The target is an ArsR/SmtB family transcription factor from Spirosoma sp. KNUC1025.

Target sequence: MTDLTIDRVAEVLEAMAHPMRVRILATLAGKHHMTLGTLEQQLEISFPVLSSHLAQLKDQNILTSEYQGNEVCYSLADASLQKVASLLRAKYC

Starting nanobody binder, numbered sequentially along the chain: EVQLVESGGGVVQPGGSLRLSCVASRITFPILVWAWYRQTPGNQRDWLATINNKGEAGYADSVKGRFTVSRDNAKNTVYLQMNSLRPEDTALYYCRDLATDYWGQGTLVTVSS

In silico complex, binder last:
Amino acid sequence: MTDLTIDRVAEVLEAMAHPMRVRILATLAGKHHMTLGTLEQQLEISFPVLSSHLAQLKDQNILTSEYQGNEVCYSLADASLQKVASLLRAKYC
Amino acid sequence: EVQLVESGGGVVQPGGSLRLSCVASRITFPILVWAWYRQTPGNQRDWLATINNKGEAGYADSVKGRFTVSRDNAKNTVYLQMNSLRPEDTALYYCRDLATDYWGQGTLVTVSS
């Protein structure tokens, strides 16, 4: 591993390292995508709080988003992140 | 295809106010979630504020209480009202469609006496 690769891994882990962001990852584990509205309901938090966490995860390419009609859908960015989220979910159950 | 253009930047003294605008064009669908970011040289862009299509807004701690985000859907425009400006608010300010990662080119705000 290069020093640049180590720094990048640390940035990704740091972006995940918050109770709310872990909850977002666990909620998306095993799912194709979820709308913003469904995330708000399942997490029982308001948009102002949720939006900062979603922005931080998107900025590190942990989440992706797209329009689906008049709504925004979020998903984990790739299959490797799905595996990480699934392992985290398994440990909390 | 989507084009975002910021405006309203300039030089302002500490304690002053400035209102930024960002207009979306070439859109087939209204921007659902707008965000404002800022960037200083040599640093990553910092998230400042987000506003959804219902007008609900979120803010970074560093600007909470001083900055207000709003939107005008008829004009495809998002605004950032910046009050009580400080020298550390000097930066290039960007708007963003948070849902699709489109960015504007930025507008410069300089806070100095």
């Amino acid at each position: 591993m290069t020093d640049l690769t180590i720094d990048r891994v640390a940035e990704v882990l740091e972006a995940m390292a918050h109770p709310m962001r872990v909850r977002i990852l666990a909620t998306l584990a095993g799912k194709h995508h979820m709308t913003l509205g469904t995330l708000e309901q399942q997490l029982e938090i308001s948009f102002p709080v949720l939006s900062s966490h979603l922005a931080q995860l998107k900025d590190q390419n942990i989440l992706t988003s797209e329009y689906q009609g008049n709504e925004v859908c979020y998903s984990l960015a790739d299959a490797s992140l799905q595996k990480v989220a699934s392992l985290l979910r398994a440990k909390y159950c | 295809e989507v084009q975002l253009v910021e405006s309203g930047g300039g030089v302002v003294q500490p304690g002053g106010s400035l209102r930024l605008s960002c207009v979306a064009s070439r859109i087939t669908f209204p921007i659902l979630v707008w965000a404002w970011y800022r960037q200083t040289p040599g640093n990553q862009r910092d998230w400042l504020a987000t506003i959804n299509n219902k007008g609900e807004a979120g803010y970074a701690d560093s600007v909470k209480g001083r900055f207000t985000v709003s939107r005008d859907n008829a004009k495809n425009t998002v605004y950032l009202q910046m009050n009580s400006l400080r020298p550390e608010d000097t930066a290039l300010y960007y708007c963003r469609d948070l849902a699709t990662d489109y960015w504007g080119q930025g507008t410069l705000v300089t806070v100095s006496s």

All structures and binding effects described here are computed, not measured.

The first mutant carries p.Leu98Phe in CDR3, and the predicted verdict is stabilizing for binding. Leucine makes a backbone hydrogen bond to target Lys58. Phenylalanine keeps it and also rests against target Leu54 and Ala55, suggesting that the ring covers this nonpolar patch of helix better. Binder Thr50 also gains a hydrogen bond to target Ser51. This mutant becomes the parent sequence.

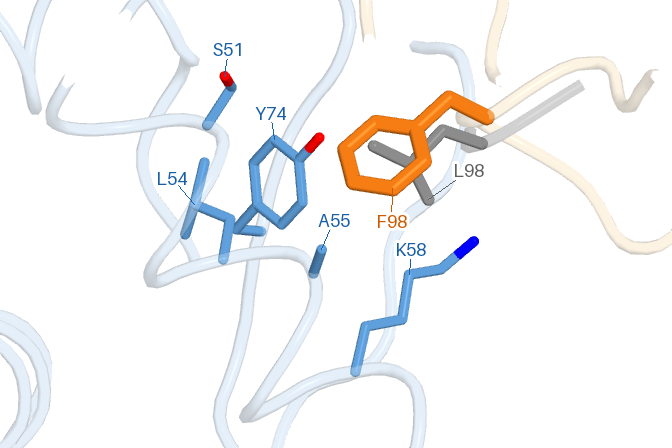
The p.Leu98Phe substitution, with the old side chain gray, the new one orange, and target Ser51, Leu54, Ala55, Lys58 and Tyr74 blue. Here and below, any dashes link polar atoms that lie close in one sampled model; the text goes by what most predictions agree on, which may be fewer bonds.

With p.Thr50Ile in CDR2, predicted binding weakens. Both side chains touch target Phe47 and Ser51, but isoleucine has no hydroxyl and loses the hydrogen bond to Ser51. That loss probably outweighs the new packing of binder Phe98 against target Lys58 and Tyr74. Threonine stays.

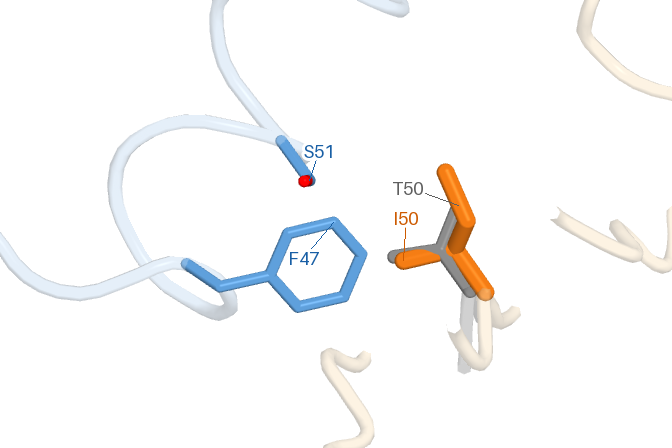
Close-up of p.Thr50Ile with target Phe47 and Ser51.

The CDR2 substitution p.Ala57Phe appears detrimental to modelled binding. Alanine only grazes target Phe47 and Pro48, and the much larger phenylalanine does no more. The ring adds bulk without useful contact and is not kept.

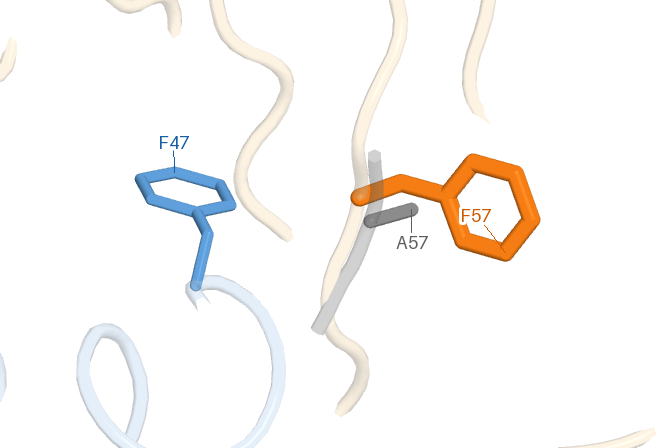
Close-up of p.Ala57Phe with target Phe47.

In a word, the prediction for p.Ala57Trp is worse. Tryptophan likewise remains at the fringe of target Phe47 and Pro48. The contacts do not explain the penalty, but the position seems poorly placed to use an aromatic ring, and alanine is retained.

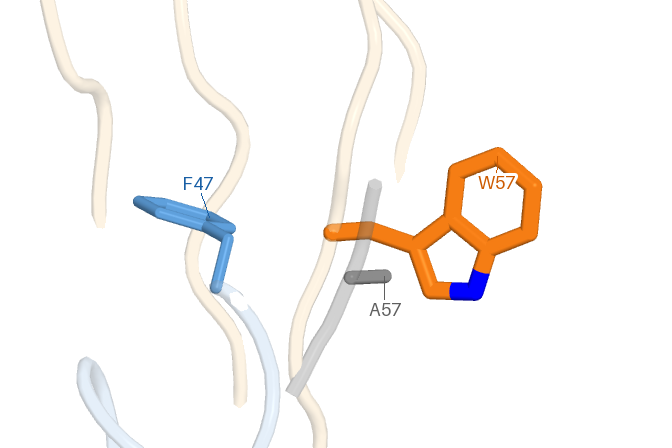
Close-up of p.Ala57Trp with target Phe47.

The p.Gly58Leu change in CDR2 hurts predicted binding severely. Glycine lightly brushes target Pro48 and Ser51, whereas the leucine mutant cannot be placed reliably on the target. There may be no room for the side chain, or the backbone may need glycine's flexibility. The parent sequence stands.

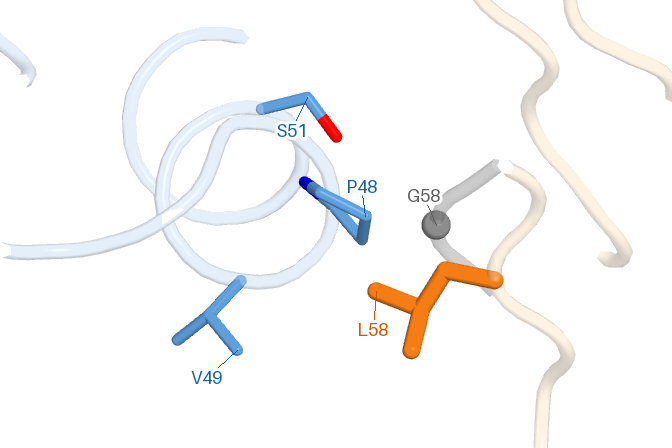
Close-up of p.Gly58Leu with target Pro48, Val49 and Ser51.

The p.Phe29Arg mutant, altered in CDR1, is predicted to bind more tightly than the parent sequence. Arginine preserves phenylalanine's contact with target Tyr67 and adds a hydrogen bond to the backbone of target Gly69. Binder Leu32 also recovers a backbone hydrogen bond to target Tyr67 seen in the starting design. Either bond may contribute, and Arg29 is carried forward.

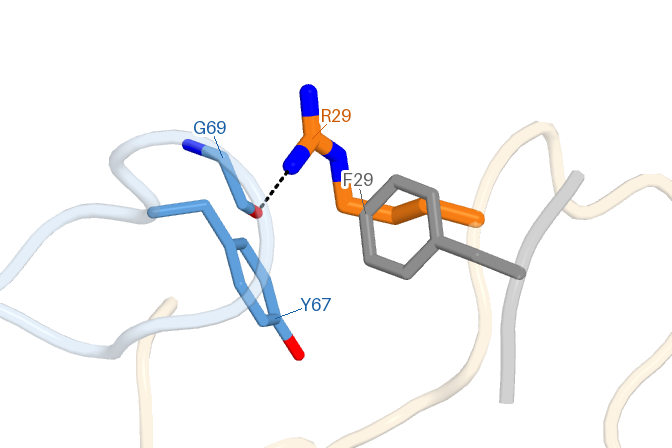
Close-up of p.Phe29Arg with target Tyr67 and Gly69.

For p.Val33Ile in CDR1, the computed verdict is stabilizing for binding. Valine lies against target Phe47, while isoleucine, one carbon larger, also reaches target Val72. Bridging these hydrophobic residues, one on a helix and one on a strand, plausibly buries more nonpolar surface. Ile33 joins the parent sequence.

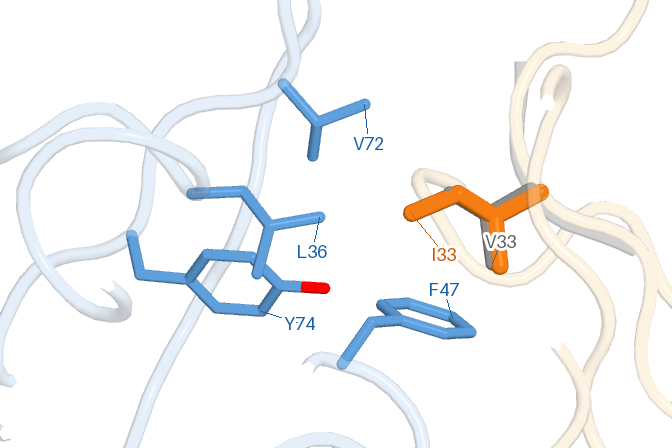
Close-up of p.Val33Ile with target Leu36, Phe47, Val72 and Tyr74.

With the reversion p.Phe98Leu, predicted binding weakens sharply. Leucine leans on target Lys58 instead of Leu54 and Ala55, and its backbone hydrogen bond moves from target Lys58 to Ser65. Binder Thr50 loses its bond to target Ser51, while binder Glu56 leaves target Pro48 and lies near the like-charged target Glu40. The ring may therefore help seat the wider interface, and Phe98 stays.

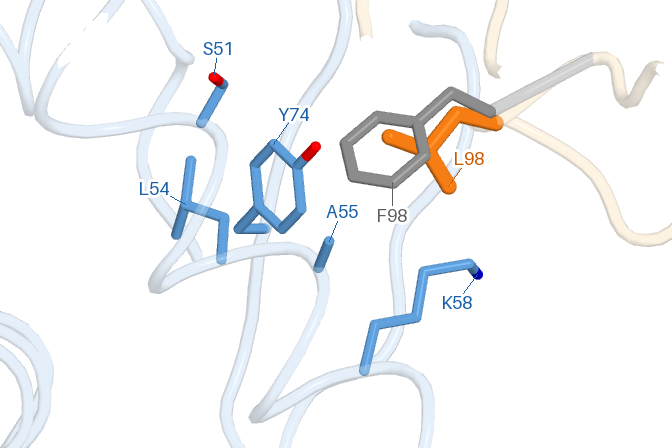
Close-up of p.Phe98Leu with target Leu54, Ala55 and Lys58.

The CDR3 substitution p.Asp97Tyr appears highly detrimental to modelled binding. Aspartate touches target Tyr67 and hydrogen-bonds to it. Tyrosine yields no trustworthy model of the complex, so the cause is uncertain, although its bulk could crowd the site or reshape the loop. Aspartate is retained.

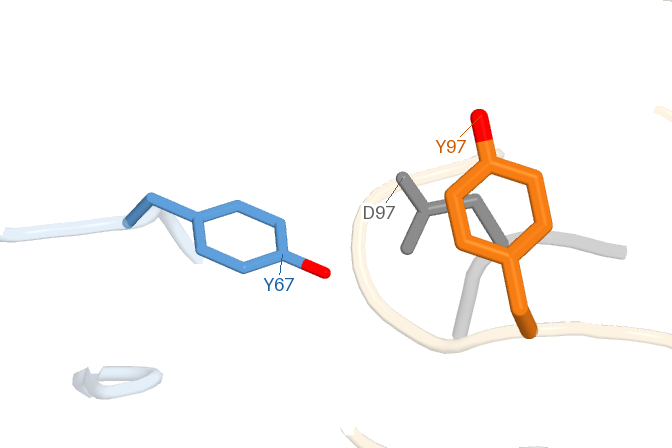
Close-up of p.Asp97Tyr with target Tyr67.

The predicted effect of p.Asn52Arg in CDR2 is, in a word, neutral. Arginine maintains asparagine's contact with target Phe47 and forms a salt bridge with target Glu40. However, binder Glu56 now also sits near that glutamate. This repulsion, or the cost of stripping water from the charges, may cancel the gain. The substitution is not adopted.

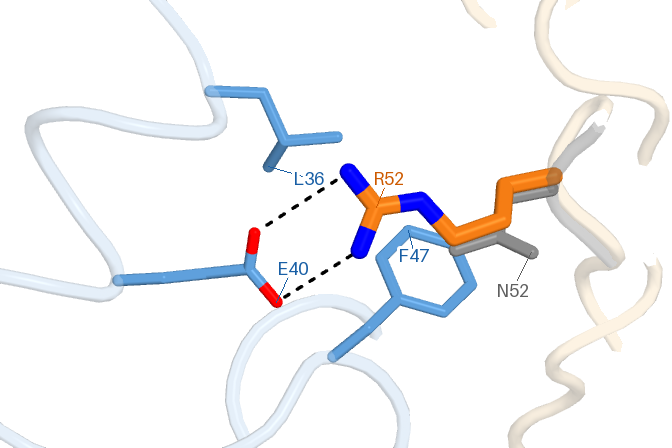
Close-up of p.Asn52Arg with target Leu36, Glu40 and Phe47.

The p.Arg29Gly change is neutral for predicted binding. In the current parent sequence, arginine touches target Tyr67 but shows no bond to target Gly69, and glycine makes no lasting contact at all. The earlier gain may thus owe more to removing phenylalanine than to arginine's own contacts. Arg29 remains.

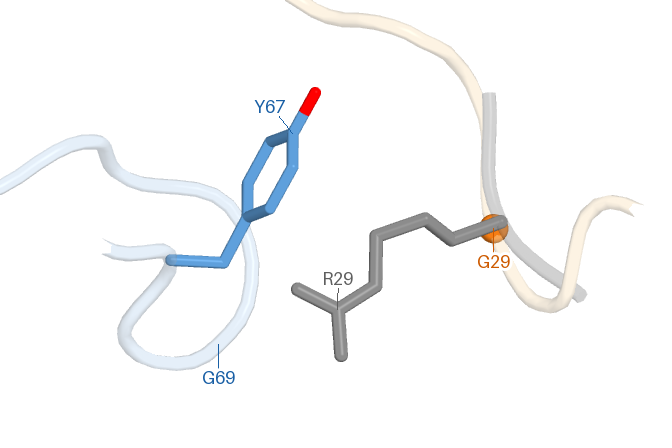
Close-up of p.Arg29Gly with target Tyr67 and Gly69.

The CDR2 mutant p.Ile51Leu is expected to bind about as tightly as the parent sequence. Both isomers make only glancing contact with target Phe47, so moving the side chain's branch point probably changes little at the interface. Isoleucine stays.

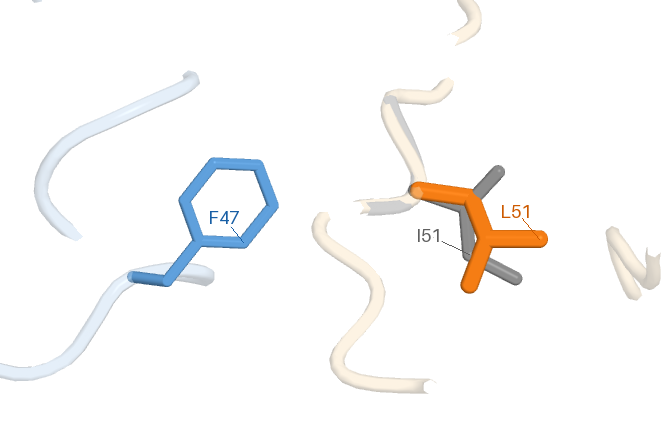
Close-up of p.Ile51Leu with target Phe47.

For p.Phe98Tyr, the predicted verdict is strongly destabilizing for binding. Tyrosine adds a hydrogen bond to the backbone of target Ala55, packing against target Lys58 and a backbone bond to target Ser65. Yet it loses target Leu54, binder Thr50 parts from target Ser51, and binder Glu56 nears target Glu40. Accommodating the hydroxyl seems to shift the interface at a cost the new bonds cannot repay. Phenylalanine is kept.

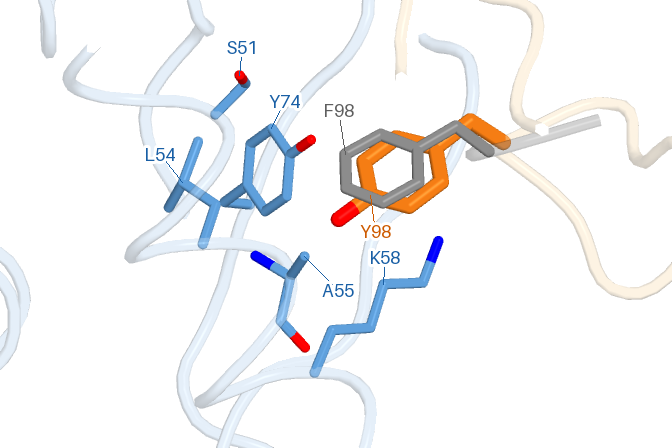
Close-up of p.Phe98Tyr with target Ser51, Leu54, Ala55 and Lys58.

With p.Leu32Tyr in CDR1, computed binding weakens. Leucine nestles among target Tyr67, Asn70, Glu71 and Val72. Tyrosine keeps the backbone bond to Tyr67 and adds a hydrogen bond to Asn70, but gives up Glu71 and Val72. Binder Ile33 also loses target Val72, suggesting that covering this valine matters more than the added polar contact. Leucine is retained.

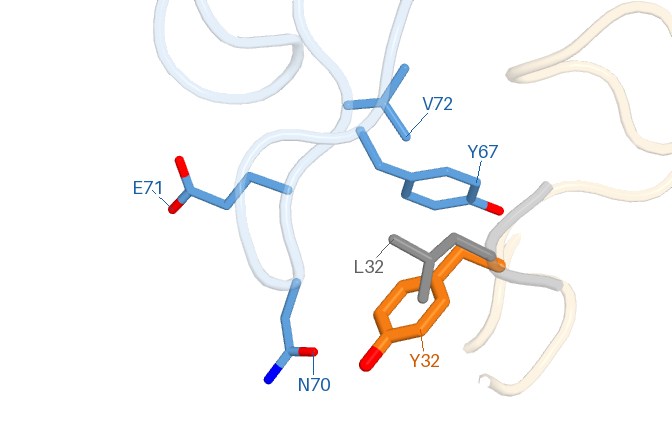
Close-up of p.Leu32Tyr with target Tyr67, Asn70, Glu71 and Val72.

The CDR2 substitution p.Glu56Met appears inconsequential for predicted binding. Glutamate lies against target Phe47 and Pro48, and methionine against Pro48 alone. Removing a charge that sometimes approaches target Glu40 may offset the lost packing. The parent sequence is unchanged.

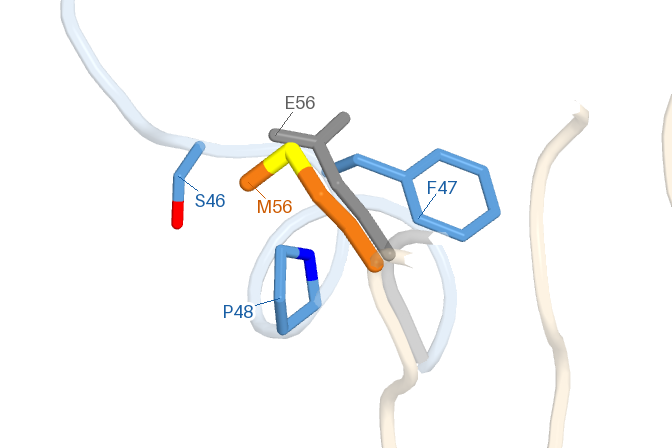
Close-up of p.Glu56Met with target Ser46, Phe47 and Pro48.

Summed up in a word, the prediction for p.Ala99Val in CDR3 is better. Valine keeps alanine's backbone hydrogen bond to target Ser65 and its contacts with target Tyr67 and Val72, and also reaches target Glu66. Binder Phe98 gains packing against target Lys58 and a backbone bond to Ser65, while binder Asp101 forms a salt bridge with that lysine. In exchange, binder Leu32 releases target Asn70 and Glu71, and binder Asp97 loses its hydrogen bond to target Tyr67. Valine favors an extended backbone and may settle CDR3 along the target's strand. The substitution is carried forward.

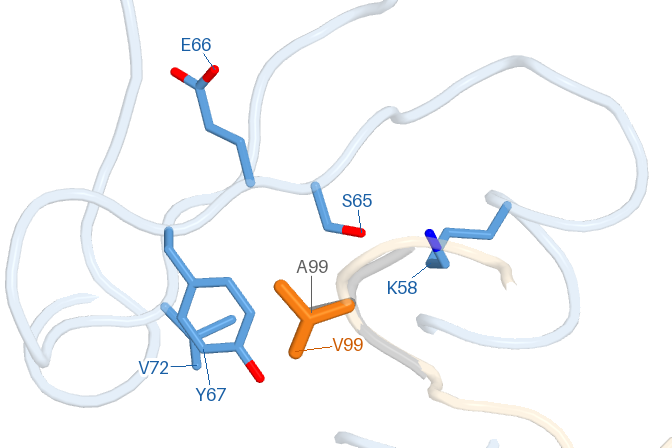
Close-up of p.Ala99Val with target Lys58, Ser65, Glu66, Tyr67 and Val72.

The best design overall is p.Phe29Arg + p.Val33Ile + p.Leu98Phe + p.Ala99Val. It is predicted to bind far better than the starting nanobody, and its interface is modelled with confidence.

Final sequence: EVQLVESGGGVVQPGGSLRLSCVASRITRPILIWAWYRQTPGNQRDWLATINNKGEAGYADSVKGRFTVSRDNAKNTVYLQMNSLRPEDTALYYCRDFVTDYWGQGTLVTVSS

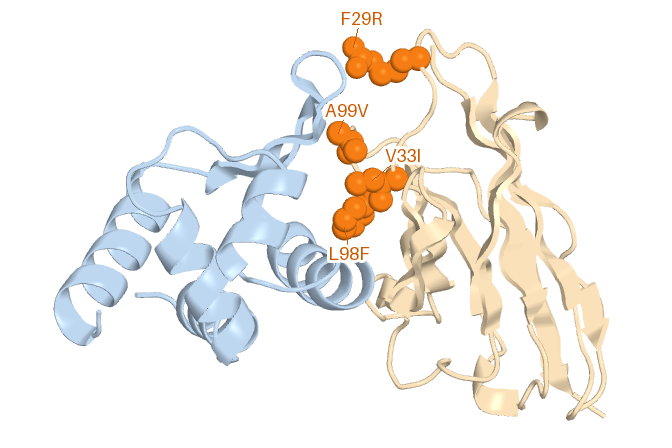
The whole final complex, with the target pale blue, the binder pale orange, and side chains that differ from the start as orange spheres.

Against this target, the predictions favor closely fitted hydrophobic side chains: phenylalanine at binder position 98 against target Leu54 and Ala55, isoleucine at 33 between target Phe47 and Val72, and leucine at 32 and valine at 99 against target Tyr67 and Val72. Polar contacts surround this core. Binder Thr50 hydrogen-bonds to target Ser51, and the CDR3 backbone bonds to target Lys58 and Ser65. Binder Tyr37 and Arg96 engage target Asp59, and binder Asp101 pairs with target Lys58, although no mutant tests these three binder residues.

Binder positions 51, 52 and 56 tolerate the substitutions tried, and position 29 does about as well with glycine as with arginine. The predictions disfavor aromatic rings at binder position 57, bulky replacements for Gly58 or Asp97, loss of the Thr50 hydroxyl, and tyrosine at 32 or 98, where new hydrogen bonds come at the expense of existing packing.